Student: The target is a fimbrial protein from Yersiniaceae: MNYYSGALRYFFTSCWLASAALLFPKITHAAPPDCHISQGLPEIDFGRLTPTSGIASQTSLTMSERAVTVTVNCLKPKRVALLFDGEGLNGKAFRFGESGKVGVTLSSATVDGRSVGLSRWNKGARSEDRLAILAGDSIVWQDGAQVASGTLFTVVIGVEPTVSTQALHARDITVLESRIRMRLETD

The starting minibinder is: MSDKKEATLFIVLKLLKDNEAEKKAQEVAKKHADKLKKMNAQIFFSEDDDGSYYILVDGKLRPFDPDED

Tutor: The structures and binding effects here are all model predictions, and experiments might show something different.

Student: Binder I11 packs against target F46, F96, S178 and I180, while E22 touches target T52 and I43 grazes it. What do I11T, E22A and I43V do to the complex's strength?

Tutor: Nothing notable is predicted. T11 keeps target F46, F96 and the backbone bond to S178, and V43's backbone bonds to T52, perhaps offsetting lost packing.

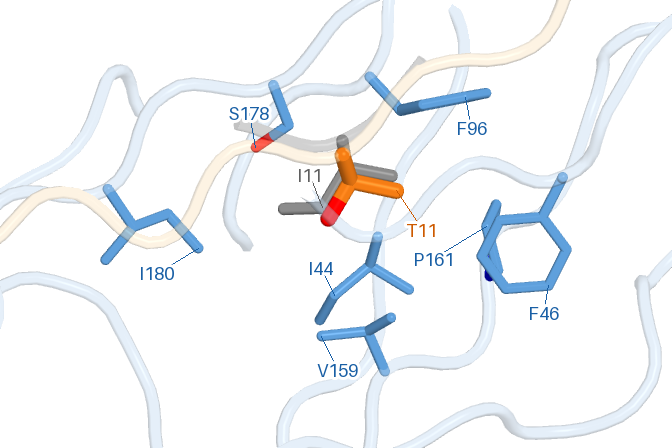
I11T beside target F46, F96 and I180, with the old side chain gray, the new orange and the target blue. Here and below, any dashes link polar atoms that lie close in one sampled model; the text follows the consensus of the predictions, so the two can differ.

Student: Binder F10 lies against target E43 and R179, L13 against F46, L49, M63 and F96, and L56 against Q58 and L61; D58 has no steady partner. Are F10L, L13F, L56W and D58L tolerated?

Tutor: No, predicted affinity falls, and the mutant has no reliable placement. Larger rings at 13 or 56 might crowd the interface.

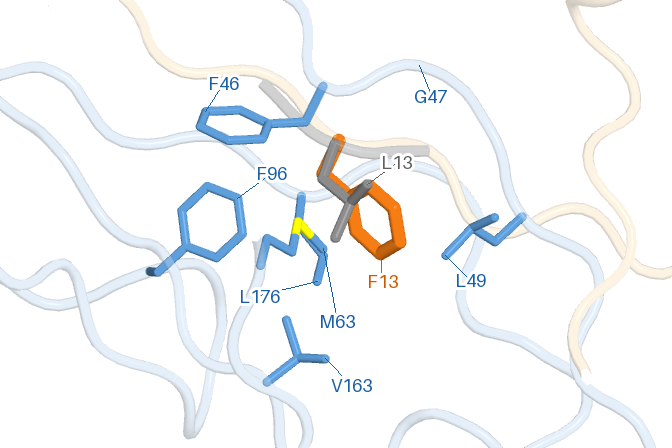
L13F among target F46, L49, M63 and F96.

Student: Binder K4 brushes target L184, A21 touches T50, and G59 pairs backbones with T62. Are K4R, A21T and G59Y neutral?

Tutor: No, they are predicted to be very detrimental, leaving the binding position uncertain. Glycine may permit a loop shape that tyrosine resists.

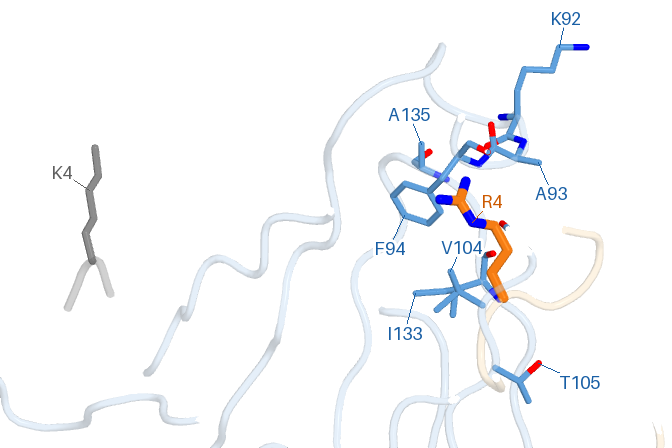
K4R, laid onto the earlier design's pose, with target K92, A93 and F94.

Student: Binder K5 packs on target H36 and L184, F10 on E43 and R179, and E22 on T52. Tell me if K5N, F10S and E22A compromise binding.

Tutor: No, predicted binding is intact. N5 and S10 keep their backbone bonds, which may matter more than the side chains, and S10 hydrogen-bonds to target R179.

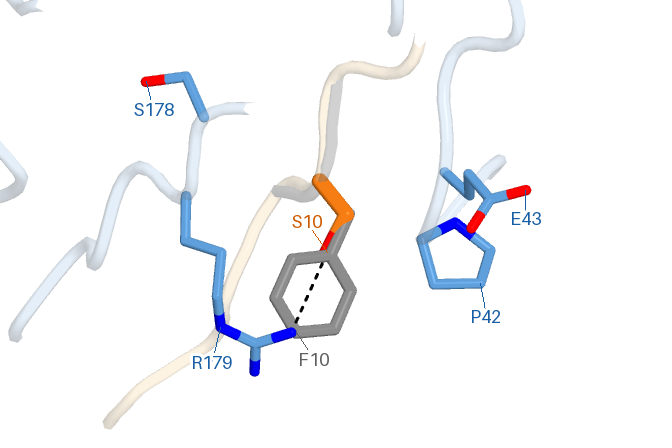
F10S near target E43 and R179.

Student: Binder I11 contacts target F46 and F96, V12 touches E43, D18 touches T50, and E47 grazes R48. How would affinity compare with I11G, V12I, D18E and E47R?

Tutor: It is predicted to be lower, with no trustworthy arrangement. Glycine may loosen the binder's first strand, or R47 may repel target R48.

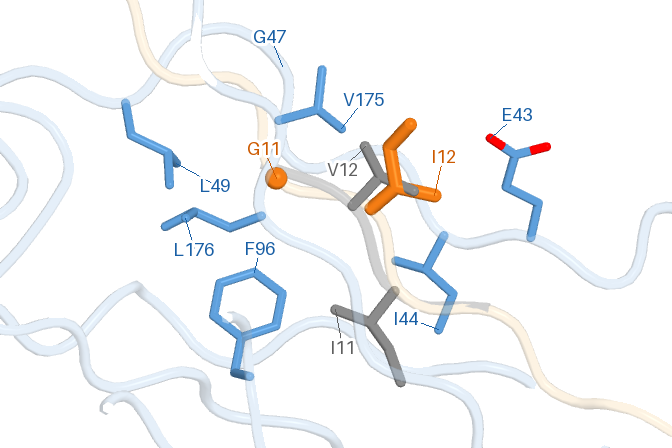
V12I and I11G near target E43, I44 and F96.

Student: Binder L15 packs against target A167 and L168. What does L15F do?

Tutor: Nothing notable to predicted strength. The ring reaches target L49, V163, L168 and L176, so this hydrophobic pocket seems to accept either size. The starting design remains the best so far.

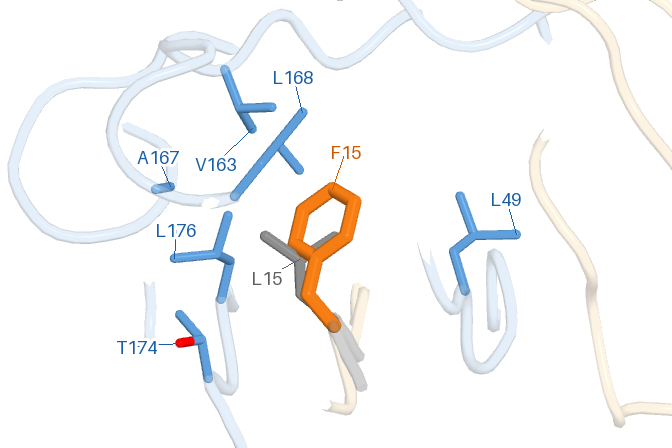
L15F among target L49, V163, L168 and L176.

Student: Binder V12 touches target E43, K14 touches R48, and L15 meets A167 and L168. Are V12S, K14T and L15F tolerated?

Tutor: Yes, predicted affinity even improves, making this the best design so far. S12 hydrogen-bonds to target D45, T14 adds I173, and F15 fills its pocket. Since L15F alone is neutral, the others probably contribute, perhaps by removing a positive charge beside target R48.

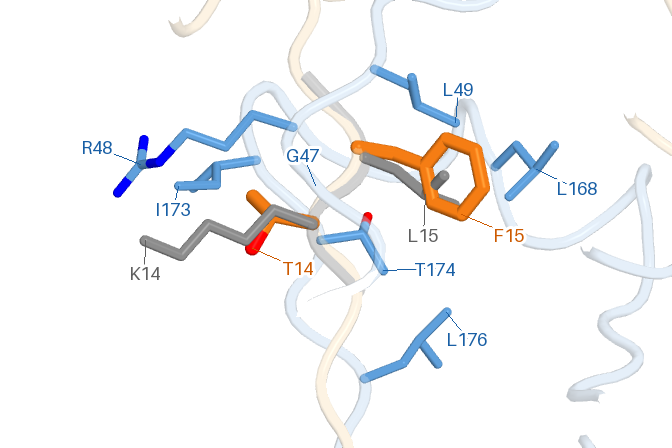
L15F and K14T near target R48, L49, L168 and I173.

Student: Binder R62 only grazes target S64. Is R62S neutral?

Tutor: No, it is predicted to be beneficial and is carried forward. Serine also just grazes that residue, so local contacts don't explain the gain. Elsewhere, binder N40 and Q42 gain hydrogen bonds to target Q58 and T52, respectively.

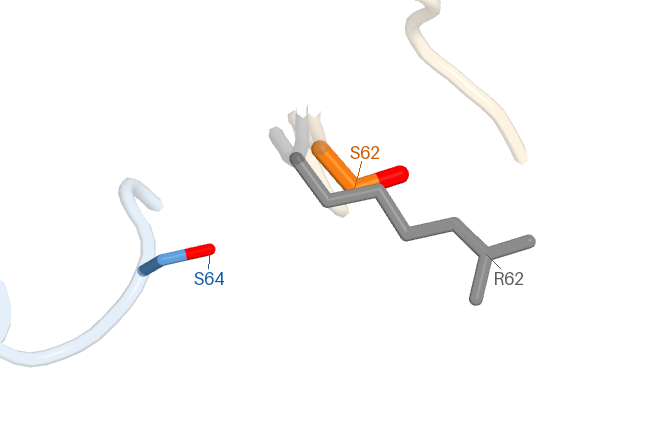
R62S beside target S64.

Student: Binder F15 sits among target L49, V163 and L168, N40 bonds to S57 and Q58, and I43 pairs backbones with T52. Do F15D, N40K and I43H compromise binding?

Tutor: Yes, severely in the prediction, with no dependable placement. Burying aspartate's charge in a hydrophobic pocket is a likely cause, though it isn't tested alone.

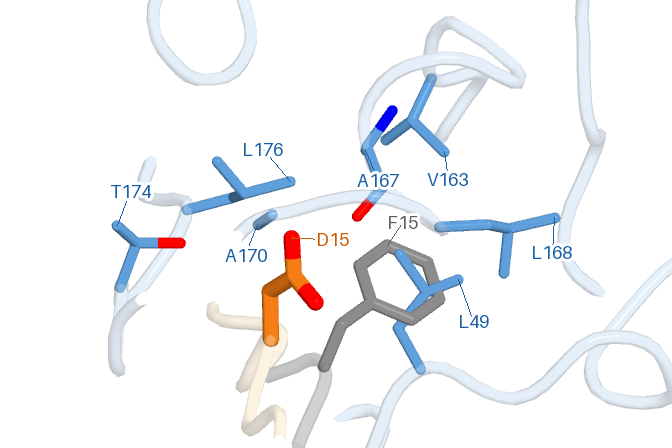
F15D among target L49, V163, L168 and L176.

Student: Binder F10 rests on target E43 and R179. Imagine the best design so far with only F10R. How would affinity compare?

Tutor: It is expected to be comparable. The backbone bonds to target P42 and I44 persist, and nearby E43 may offset repulsion from R179.

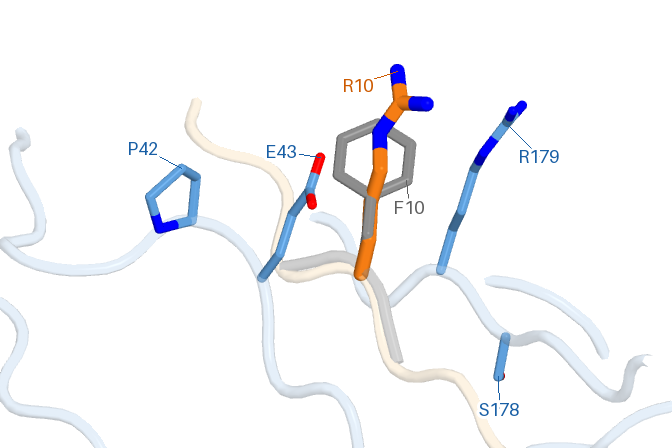
F10R near target E43 and R179.

Student: Binder Q26 touches target T52, and S46 bonds to the backbone of target R48. What do Q26D and S46D do to the complex?

Tutor: They are predicted to strengthen it, and both stay. D26 hydrogen-bonds to target S53, while D46 keeps its bond and packs on L49. Binder F44 also reaches target L49, and E47 pairs backbones with R48. Short hydrogen-bond acceptors may suit this stretch, although binder S12 loses its bond to target D45.

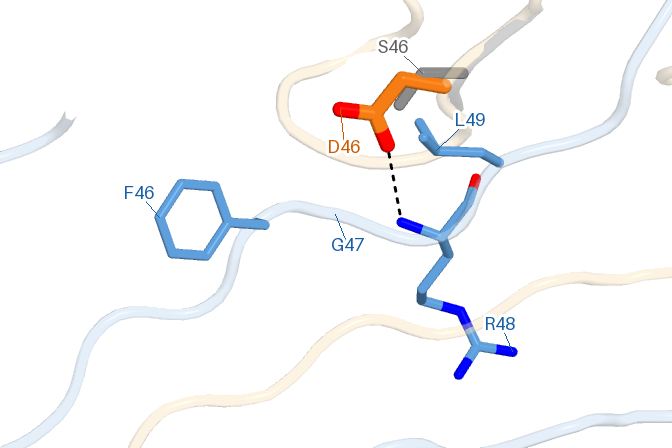
S46D beside target R48 and L49.

Student: Binder F10 touches target E43 and R179, and I11 packs on F46, F96, V102, V159 and I180. Are F10Y and I11A tolerated?

Tutor: Yes, with predicted affinity about unchanged. Y10 keeps phenylalanine's contacts, but A11 retains only its backbone bond. Binder L9 gains target I157 and M182, possibly compensating.

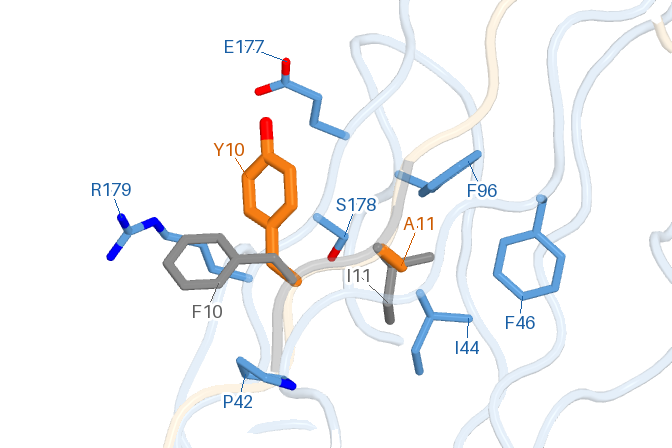
I11A and F10Y near target F46, F96 and R179.

Student: Binder A7 touches target I37, S12 pairs backbones with I44 and F46, E22 touches S53, and Y54 brushes L49. Are A7T, S12A, E22R and Y54H neutral?

Tutor: No, they are predicted to help, giving a new best design so far. T7 adds packing on target Q39 and M182 and a hydrogen bond to Q39, while the others keep similar contacts. That suggests T7, without isolating it.

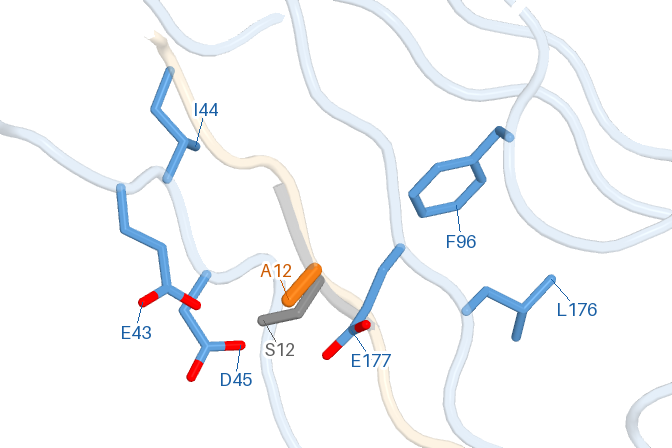
S12A near target E43, I44 and D45.

Student: Binder F10 touches target E43 and R179, F15 occupies the pocket around L168, Q42 bonds to T52, and D58 grazes Q58. Tell me if F10M, F15H, Q42I and D58N compromise binding.

Tutor: Yes, predicted binding drops sharply and the placement becomes unreliable. Histidine may be too polar for the pocket, and isoleucine cannot make glutamine's side-chain hydrogen bonds.

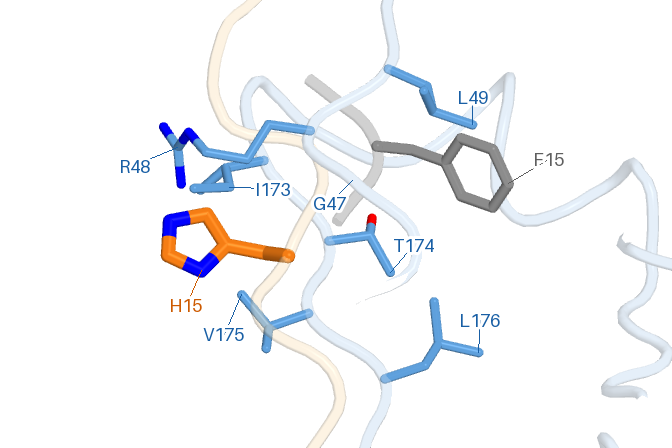
F15H, laid onto the earlier design's pose, with target L49, T174 and L176.

Student: Binder K5 pairs backbones with target L184, and D48 touches G47 and R48, close to the like-charged D45. How would a mutant with K5N and D48K compare?

Tutor: Its predicted affinity is roughly unchanged. N5 keeps the pairing. K48 bonds to the backbone of target D45 but approaches R66, perhaps exchanging one repulsion for another.

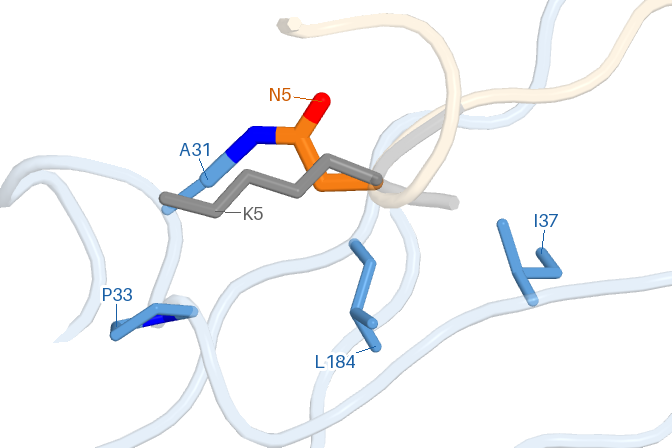
K5N near target P33, I37 and L184.

Student: Binder K5 has that backbone bond, and F44 packs on target L49, T50, P51, L61 and L168. What do K5R and F44A do?

Tutor: They greatly weaken the modelled complex. R5 gains a salt bridge to target D34 and a hydrogen bond to T186, but A44 touches only P51. Losing the ring's hydrophobic packing is the likelier cause.

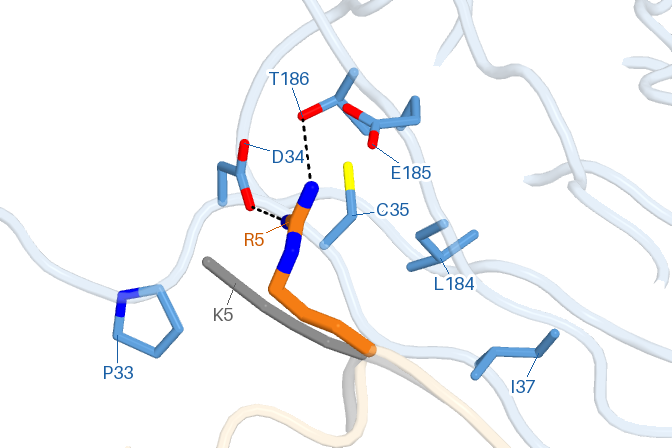
K5R near target D34, L184 and T186.

Student: Binder T14 packs on target R48 and I173, F45 pairs backbones with T50, and H54 brushes L49. Are T14R, F45I and H54Q tolerated?

Tutor: No, much of the predicted affinity is lost. R14 forms a salt bridge with target D45, but leaves I173 and puts positive charge beside R48. I45 and Q54 keep their contacts, though they might disturb the binder's fold. The cause remains uncertain.

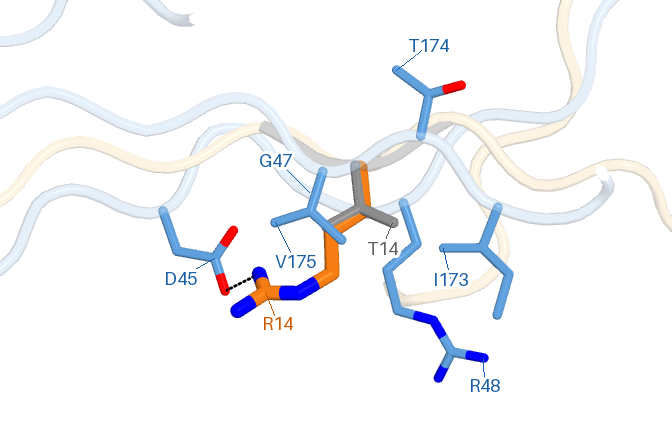
T14R near target D45, R48 and I173.

Student: Which design is best overall?

Tutor: The one carrying A7T, V12A, K14T, L15F, E22R, Q26D, S46D, Y54H and R62S. Its modelled interface is confident, and it is predicted to bind far better than the start.

Its sequence is: MSDKKETTLFIALTFLKDNEARKKADEVAKKHADKLKKMNAQIFFDEDDDGSYHILVDGKLSPFDPDED

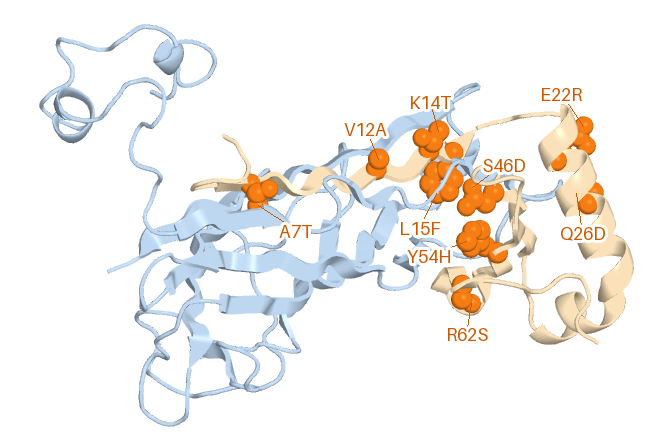
The final complex, with the target pale blue, the binder pale orange and side chains changed from the start as orange spheres.

Student: What does this target want from a binder?

Tutor: The predictions favor an extended strand, binder residues 5 to 17, pairing backbones with target I44 to L49 on one side and D172 to L184 on the other. Hydrophobic L9, I11, L13 and F15 face nonpolar target residues, although 11 can shrink to threonine or alanine and 15 accepts leucine. Position 10 takes serine, arginine or tyrosine as well as phenylalanine.

They also favor binder F44's ring against target L49 and L168, threonine at 7 and 14, small residues at 12 and 62, and hydrogen-bonding side chains at 26, 42 and 46. Several of these preferences come from combined replacements, as do the cautions: avoid charged or polar residues at 15, trimming F44, arginine at 14, glycine at 11 and extra bulk at 13 or 59. A new salt bridge alone is no guarantee of better predicted binding.